The antibody Fv in this example covers a surface of the lasso peptide biosynthesis B2 protein from Rathayibacter iranicus. That surface consists of a loop and neighbouring strands, rich in aromatic and small nonpolar side chains, with helices at its edges. The structures are models, and every verdict on binding rests on a computed rating of the interface, with nothing measured.

The target sequence is: MQHRSYPFFGLDARDAIAAARVISWLPPDRMQLLMRGISRGARPATIAQTQKARDIVCAPSRRCAGQGCVQRSIAVVVLCRMRSSSPNWRTGFGTEPFIAHAWVEADGQPVGEPEAVARYFVAHAVDVDLLSSRLA

The starting antibody is: VH: QVQLVQSGAEVKKPGASVKVSCKASGFTFTGLYIHWVRQAPGQRLEWMGWIEVGSDEKIYDAKFQGRVTITRDTSASTAYMELSSLRSEDTAVYYCARPDTPGDPQAVWGQGTLVTVSS VL: DIVMTQSPDSLAVSLGERATINCKSSQSLLEDLYGFNFFAWYQQKPGQPPKLLIYWADKRASGVPDRFSGSGSGTDFTLTISSLQAEDVAVYYCKQSLYGSTFGGGTKVEIK

A model of the two together, with the target as the first chain:
């Protein structure tokens, strides 16, 4: 049977979106430190888990569905973490044109992003510990 | 081995349109931004716009808004720039370019396409 | 819109001597969040497309000789060719890429 949503305040998506909103106001270095703490001890999320979490946070939030890339990426991590997984978290930019962006990766790929994001410069990165992976 | 190859020179009359092609090879086309830049004889380079190939998102410089259309055909790995209502001052060499990203600092430019507008 | 102003318009330099080209931007090109200047230098020889020399104001592109160096930040930028060679005869353009894309007017470099 699947994990119930009950242990995470009954409305996991709203809680993740709200927490992400607060975290998104931090300076990037503080944000990265906090995101490292959130991801500690998690299993690496699969692409499917990450995409599903992304869909879940974007459904009730226009900000997460649209221009709120920082909040969206953090909300995806928080939601996955409530389910004992975490994708990798990234911030960075495209250079021409300049586009500041935040996203999540699973299996070395940006999830739910235009293909161009794979070529963006990575400014901040939080990786899930590979030693805690369920595959060796 | 990575290259952008453009269509050949064109001669047009005022009021006509021109469509220049830019074929990409040696890299994944759908992950690119392709820029269009022109240079009239003896003049500075002018940026015209870009297309994000994967999403078909595009932005044009205000100077060309309404006259320029940038498109792509992903199955042919080709981008296109069409300029309408041509005037003599549109005589220029037109370039497509893949600009660098950090970690891949080589810009790739097409060889250029001379478009001559004369009556 | 951003104005990119190069000086001088042309420059004659003896072989082996230093060439210096300046570019000013009407707005700061130092991006606040990441601290990079979205500024580049290009070289263009007759009948050829432009070639990237310097990106982020001071980083040499692959294959660019050590005699080319870039400096400056914010609104004022400089390209230096420490010892001019015959093959360096070209027009040099600055370019900003923070707010769309804008080229400078160019500086023609010749052998004196």
């Amino acid at each position: 049977m699947q994990h119930r949503s009950y242990p995470f305040f009954g409305l996991d998506a709203r809680d993740a979106i709200a927490a992400a909103r607060v975290i998104s106001w931090l300076p990037p270095d503080r944000m990265q430190l906090l995101m490292r703490g959130i991801s500690r001890g998690a299993r690496p999320a699969t692409i499917a888990q990450t995409q599903k979490a992304r869909d879940i946070v974007c459904a009730p939030s226009r900000r997460c569905a649209g221009q709120g890339c920082v909040q969206r990426s953090i909300a995806v991590v928080v939601l996955c973490r409530m389910r004992s997984s975490s994708p990798n978290w990234r911030t960075g930019f495209g250079t021409e044109p300049f586009i500041a962006h935040a996203w999540v990766e699973a299996d070395g790929q940006p999830v739910g992003e235009p293909e161009a994001v794979a070529r963006y410069f990575v400014a901040h990165a939080v990786d899930v510990d590979l030693l805690s992976s369920r595959l060796a | 081995q990575v290259q952008l190859v453009q269509s050949g020179a064109e001669v047009k009359k005022p009021g006509a349109s021109v469509k220049v092609s830019c074929k990409a090879s040696g890299f994944t086309f759908t992950g690119l931004y392709i820029h269009w830049v022109r240079q009239a004889p003896g003049q500075r380079l002018e940026w015209m716009g870009w297309i994000e190939v994967g999403s078909d998102e595009k932005i044009y410089d205000a100077k060309f808004q309404g006259r320029v259309t940038i498109t792509r055909d992903t199955s042919a790995s080709t981008a296109y720039m069409e300029l309408s209502s041509l005037r003599s001052e549109d005589t220029a060499v037109y370039y497509c370019a893949r600009p660098d990203t950090p970690g891949d600092p080589q810009a790739v430019w097409g060889q250029g396409t001379l478009v001559t507008v004369s009556s | 819109d951003i104005v990119m102003t190069q000086s001088p318009d042309s420059l004659a330099v003896s072989l082996g001597e230093r060439a210096t080209i300046n570019c000013k931007s009407s707005q700061s090109l130092l991006e606040d969040l990441y601290g990079f200047n979205f500024f580049a230098w290009y070289q263009q020889k007759p009948g050829q497309p432009p070639k990237l020399l310097i990106y982020w104001a001071d980083k040499r592109a692959s294959g660019v000789p050590d005699r080319f160096s870039g400096s400056g930040s914010g609104t004022d930028f400089t390209l230096t060719i420490s010892s001019l060679q015959a093959e360096d005869v070209a027009v040099y353009y600055c370019k900003q890429s923070l707010y769309g894309s804008t080229f400078g007017g160019g500086t023609k470099v010749e052998i004196k």

Residues are numbered sequentially along each chain, without a standard antibody scheme. Each mutant is made from, and compared with, the parent, meaning the best design so far.

## Mutant 1: heavy-chain 99 and light-chain 34

Changing heavy-chain Pro99 to Leu and light-chain Tyr34 to Phe increases predicted affinity. In CDR-H3, Leu99 rests against target Glu96, as the proline did. In CDR-L1, Phe34 gives up the tyrosine's hydrogen bond to the backbone of target Gly92, but still touches Gly92, Phe93, Phe98 and Ala123, and adds Ala100. This largely nonpolar patch may suit a ring without a hydroxyl, although either substitution could account for the gain. Both pass into the new parent.

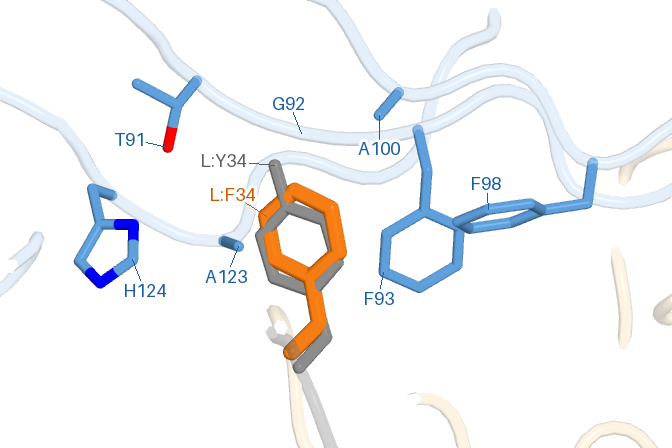
Light-chain Tyr34 to Phe is shown among target Gly92, Phe93, Phe98 and Ala100, with the old side chain gray, the new one orange and target residues blue. Dashes in these pictures mark polar contacts in a single prediction; the text goes by what most predictions agree on, which may be fewer bonds.

## Mutant 2: heavy-chain 33 and 100

With heavy-chain Tyr33 to Arg and Asp100 to Ser, the mutant is far inferior by the score. Tyr33, in CDR-H1, lies against target Pro97, Ile99 and Ala116 and hydrogen-bonds to Tyr120. Arginine trades all this for a hydrogen bond to the backbone of target Glu96. In CDR-H3, the backbone hydrogen bond from position 100 to target Thr95 also disappears. New contacts elsewhere evidently do not compensate, perhaps because a flexible, charged side chain covers nonpolar surface less well than a ring. The parent is retained.

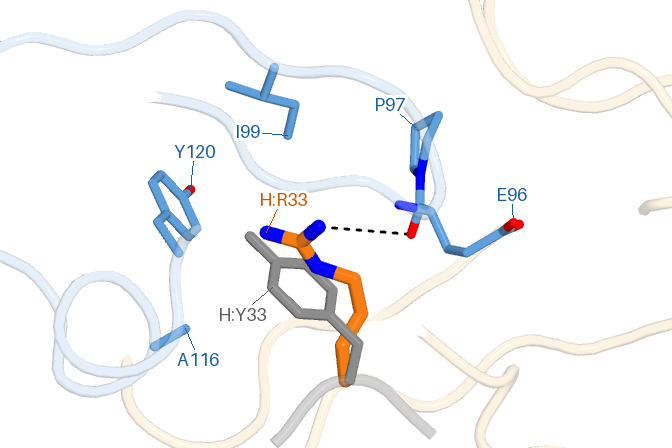
Heavy-chain Tyr33 to Arg is shown with target Glu96, Pro97, Ile99, Ala116 and Tyr120.

## Mutant 3: heavy-chain 31, 98 and 102, light-chain 36

This mutant combines heavy-chain Gly31 to Arg, Arg98 to Val and Pro102 to Ser with light-chain Phe36 to Ala, and it underperforms badly in silico. No reliable complex is predicted, so only the parent's contacts offer clues. Heavy-chain Gly31 makes a backbone hydrogen bond to target Arg119, which an incoming arginine might repel, though removing heavy-chain Arg98 takes another positive charge away from there. Heavy-chain Pro102 contacts target Thr95, and light-chain Phe36 covers target Phe93 and Phe121; smaller residues could leave gaps. None of these substitutions is kept.

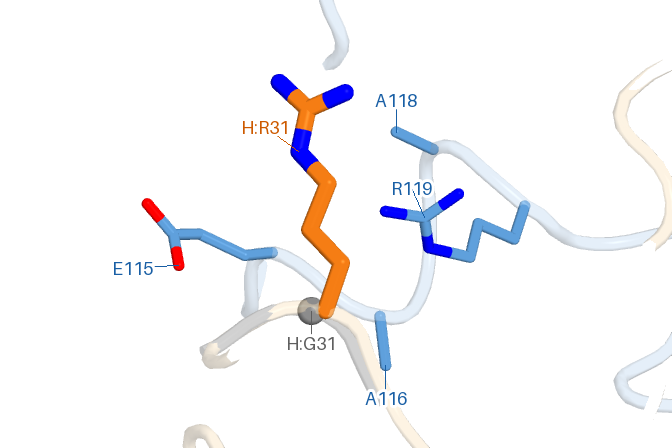
Heavy-chain Gly31 to Arg, laid onto the parent's pose, is shown near target Glu115 and Arg119.

## Mutant 4: light-chain 34 and 97

Predicted affinity decreases when light-chain Phe34 to Leu is paired with Ser97 to Tyr. Leu34 still reaches target Phe93 and Phe98 but no longer Gly92, Ala100 or Ala123, suggesting that it fills the patch less fully than a flat ring. In CDR-L3, Tyr97 leans on target Glu96, which serine only grazed. Light-chain Phe36 and Trp56 both lose target Phe121. The parent stands.

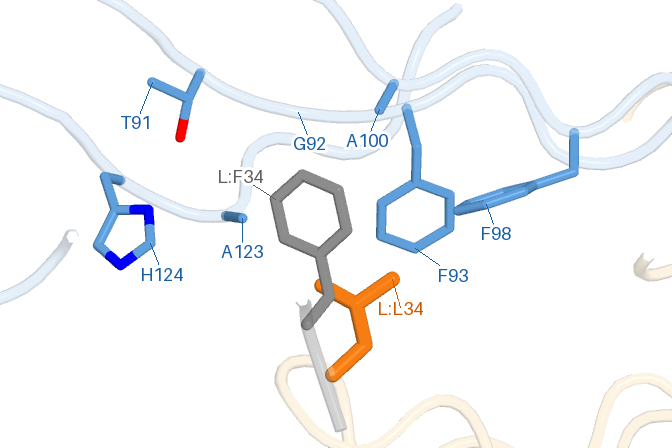
Light-chain Phe34 to Leu is shown with target Gly92, Phe93, Phe98, Ala100 and Ala123.

## Mutant 5: heavy-chain 52 and light-chain 31

Heavy-chain Glu52 to Ile, together with light-chain Glu31 to Met, lowers predicted affinity sharply and leaves the binding position uncertain. In the parent, the first glutamate (CDR-H2) touches target Ala116 and the second (CDR-L1) touches target Phe98. Hydrophobic replacements seem reasonable beside such partners, so the contacts do not explain the result. Both are discarded.

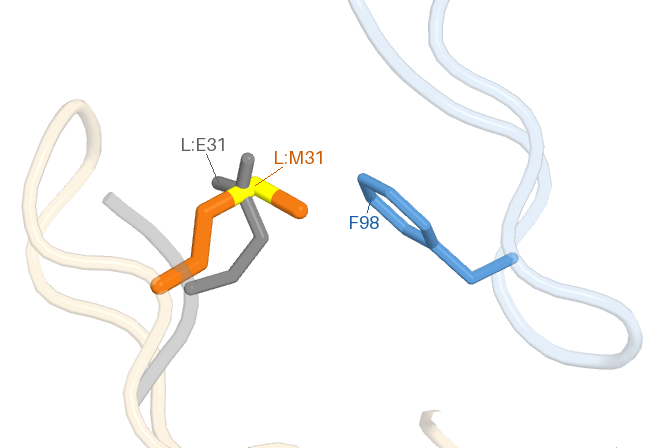
Light-chain Glu31 to Met, laid onto the parent's pose, is shown beside target Phe98.

## Mutant 6: light-chain 33 and 97

The mutant carrying light-chain Leu33 to Phe and Ser97 to Asn outperforms the parent in silico. Phe33, in CDR-L1, keeps the contact with target Pro28, while its neighbour Phe34 gains target Thr91. Asn97 replaces serine's glancing contacts with hydrogen bonds to target Glu96 and the backbone of Thr95. A short amide plausibly fits this polar stretch of loop better than serine or the bulky tyrosine, though its effect is not isolated. This mutant becomes the parent.

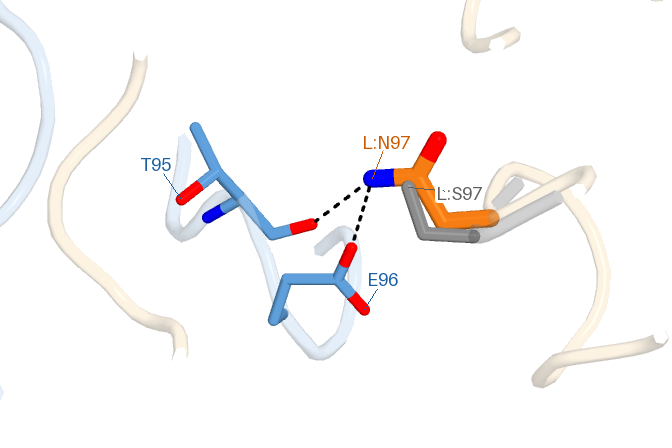
Light-chain Ser97 to Asn is shown with target Thr95 and Glu96.

## Mutant 7: heavy-chain 30 and light-chain 34

Heavy-chain Thr30 to Glu with light-chain Phe34 to Trp is inferior by the score. In CDR-H1, Glu30 loses threonine's hydrogen bond to target Glu115 and makes a backbone hydrogen bond to Arg119 instead. Trp34 keeps most of the phenylalanine's packing and hydrogen-bonds to target Thr91 and His124. An acid near target Glu115 or a crowded indole might be responsible, but the contacts do not settle it. The parent is unchanged.

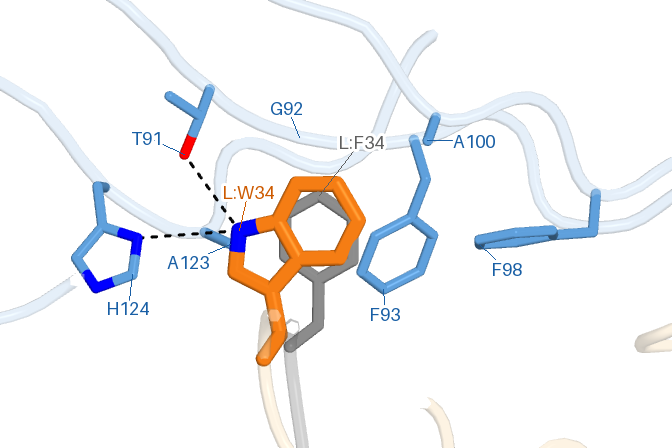
Light-chain Phe34 to Trp is shown with target Thr91, Phe93, Phe98 and His124.

## Mutant 8: light-chain 31, 34, 38 and 95

The light-chain substitutions Glu31 to Val, Phe34 to Thr, Phe38 to Lys and Lys95 to His produce a large decrease in predicted affinity, with no trustworthy pose. In the parent, Phe34 and Phe38 of CDR-L1 both cover target Phe93 and Phe98, and Glu31 also touches Phe98. Lys95, in CDR-L3, forms a salt bridge with target Glu96 that a mostly neutral histidine is unlikely to maintain. Aromatic packing and charge pairing probably suffer together, and the mutant is dropped.

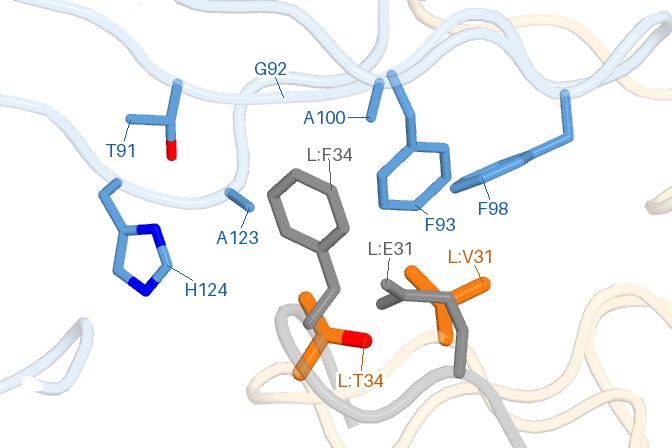
Light-chain Phe34 to Thr and Glu31 to Val are shown with target Phe93, Phe98 and Ala100.

## Mutant 9: light-chain 31 and 34

Combining light-chain Glu31 to Gln with Phe34 to Tyr gives a mutant that underperforms in silico. Gln31 touches target Phe98, as glutamate did. Tyr34 recovers its hydrogen bond to the backbone of target Gly92 but loses Thr91 and His124, the latter now touched by light-chain Phe33. As in Mutant 1, the design with phenylalanine fares better, which suggests that the hydroxyl does not repay the cost of burying it. The glutamine could also contribute, and neither substitution is kept.

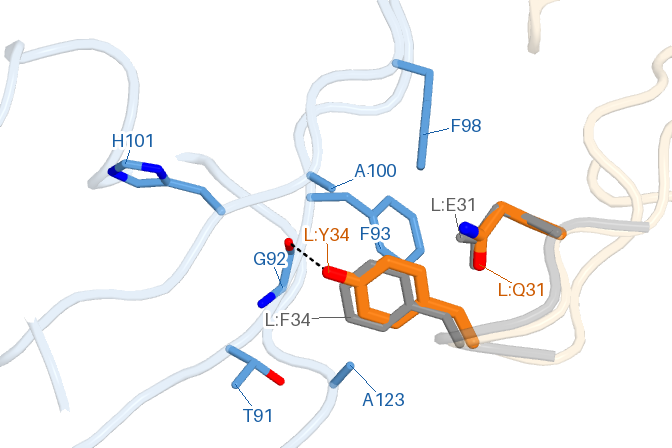
Light-chain Phe34 to Tyr and Glu31 to Gln are shown with target Thr91, Gly92, Phe93 and Phe98.

## Mutant 10: heavy-chain 31 and 32

Predicted affinity is essentially unchanged by heavy-chain Gly31 to Asp and Leu32 to Asp. Asp31 keeps the backbone hydrogen bond to target Arg119 but sits near the like charge of Glu115, and Asp32 only brushes the Arg119 that leucine packed against. Neither forms a salt bridge. Heavy-chain Thr30 and Tyr33 also lose their hydrogen bonds to the target, so those bonds may count for little. The parent stays.

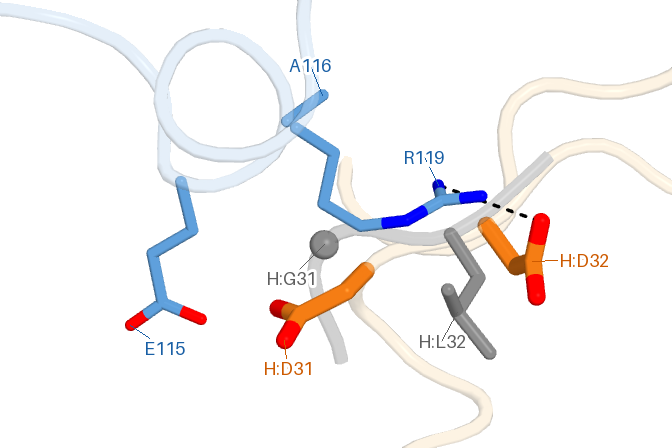
Heavy-chain Gly31 to Asp and Leu32 to Asp are shown with target Glu115, Ala116 and Arg119.

## Mutant 11: light-chain 34 and 95

Light-chain Phe34 to Thr and Lys95 to Asn make the design far inferior by the score, and it cannot be placed on the target with confidence. Threonine is probably too small to span the patch under Phe34, and asparagine has no charge to pair with target Glu96. Mutant 8 alters these same positions, so their separate costs remain unknown. The parent is retained.

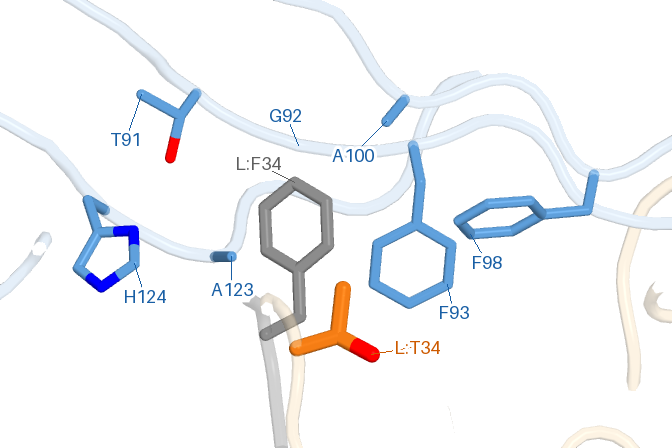
Light-chain Phe34 to Thr is shown with target Gly92, Phe93, Phe98 and Ala123.

## Mutant 12: heavy-chain 28, 31, 99 and 100

With heavy-chain Thr28 to Glu, Gly31 to Thr, Leu99 to Arg and Asp100 to His, predicted affinity decreases. Arg99 still touches target Glu96 and adds hydrogen bonds to Thr95, but forms no salt bridge. Thr31 and His100 lose the backbone hydrogen bonds to target Arg119 and Thr95 respectively, and position 28 goes from marginal contact to none that persists. These losses may outweigh the arginine's gains. Nothing is carried forward.

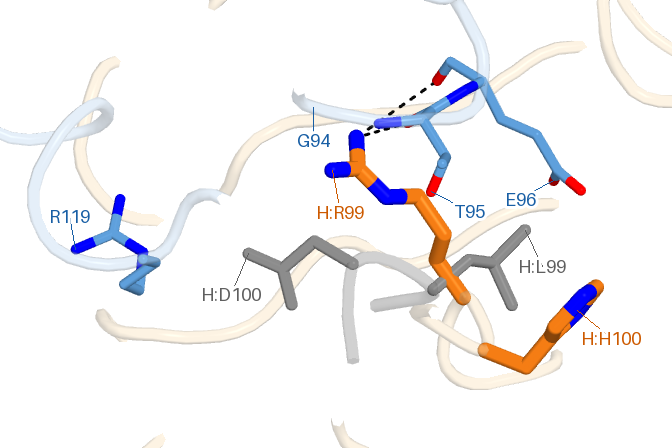
Heavy-chain Leu99 to Arg and Asp100 to His are shown with target Thr95, Glu96 and Arg119.

## Mutant 13: heavy-chain 30 and 102, light-chain 38 and 56

Heavy-chain Thr30 to Trp and Pro102 to Gly, joined by light-chain Phe38 to Tyr and Trp56 to Tyr, yield a mutant that strongly underperforms in silico. The antibody adopts a different pose. Light-chain Tyr38 leaves target Phe93 and Phe98 for Gln67, while Tyr56, in CDR-L2, leaves Phe93 and Phe121 for Phe98 and the backbone of Ala100. The new heavy-chain residues lose target Glu115 and Thr95 and make only faint contacts. Keeping side chains aromatic evidently does not guarantee the same fit, and the parent stands.

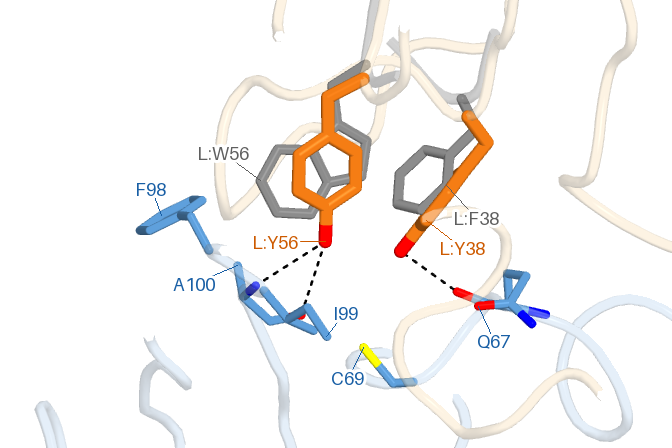
Light-chain Trp56 to Tyr and Phe38 to Tyr are shown with target Gln67, Phe98 and Ala100, the parent laid onto the new pose.

## Mutant 14: heavy-chain 31, light-chain 31, 36 and 61

Heavy-chain Gly31 to Asp, combined with light-chain Glu31 to Tyr, Phe36 to Ile and Ala61 to Leu, is superior by the score. Heavy-chain Asp31 now forms a salt bridge with target Arg119, though it remains near Glu115. Light-chain Tyr31 extends from target Phe98 to Ala100, and light-chain Phe33 gains target Met31, Thr91 and His124. Light-chain Ile36 keeps target Phe93 but releases Phe121, and position 61 makes no lasting contact before or after. Wider aromatic coverage and the salt bridge plausibly outweigh some lost CDR-H1 contacts, although no substitution can be credited alone. All four are kept.

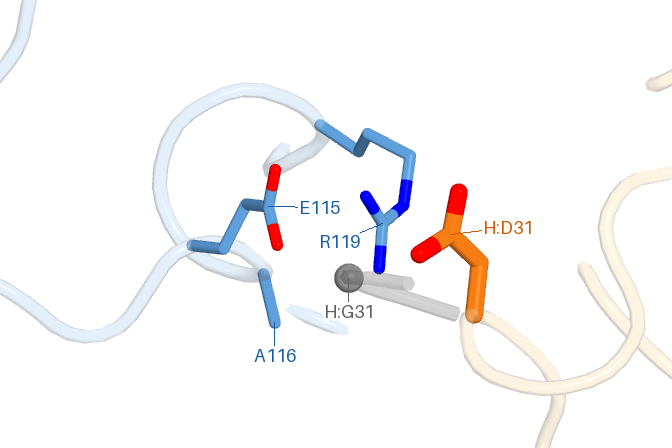
Heavy-chain Gly31 to Asp is shown with target Glu115, Ala116 and Arg119.

## What the predictions favor

Mutant 14 is the best design overall, far superior to the start by the score, and its interface is modelled with confidence. It carries heavy-chain Asp31 and Leu99, and light-chain Tyr31, Phe33, Phe34, Ile36, Leu61 and Asn97.

Its sequence is: VH: QVQLVQSGAEVKKPGASVKVSCKASGFTFTDLYIHWVRQAPGQRLEWMGWIEVGSDEKIYDAKFQGRVTITRDTSASTAYMELSSLRSEDTAVYYCARLDTPGDPQAVWGQGTLVTVSS VL: DIVMTQSPDSLAVSLGERATINCKSSQSLLYDFFGINFFAWYQQKPGQPPKLLIYWADKRLSGVPDRFSGSGSGTDFTLTISSLQAEDVAVYYCKQNLYGSTFGGGTKVEIK

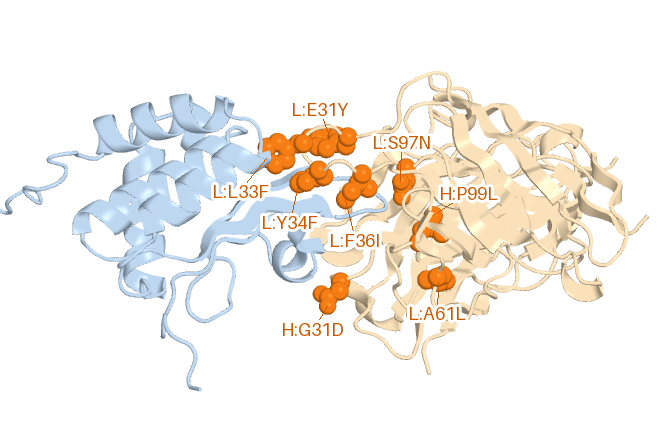
The final complex is shown with the target pale blue, the antibody pale orange and the side chains that differ from the start as orange spheres.

The predictions favor broad aromatic coverage of the surface around target Phe93 and Phe98, supplied by light-chain Tyr31, Phe33, Phe34, Phe38 and Trp56, with room for a nonaromatic hydrophobic residue at light-chain 36. At light-chain 34, designs with phenylalanine fare better than those with leucine, threonine, tryptophan or tyrosine, though other substitutions always accompany the change.

Target Glu96 appears to want a positive charge at light-chain 95 and a small amide at light-chain 97, with heavy-chain His35 and Leu99 alongside. Heavy-chain Tyr33 and Trp50 provide rings against target Pro97, and an acid at heavy-chain 31 can pair with target Arg119.

The predictions argue against putting small polar or charged residues in place of the interface rings, removing the lysine opposite target Glu96, or accepting new hydrogen bonds at the expense of nonpolar packing.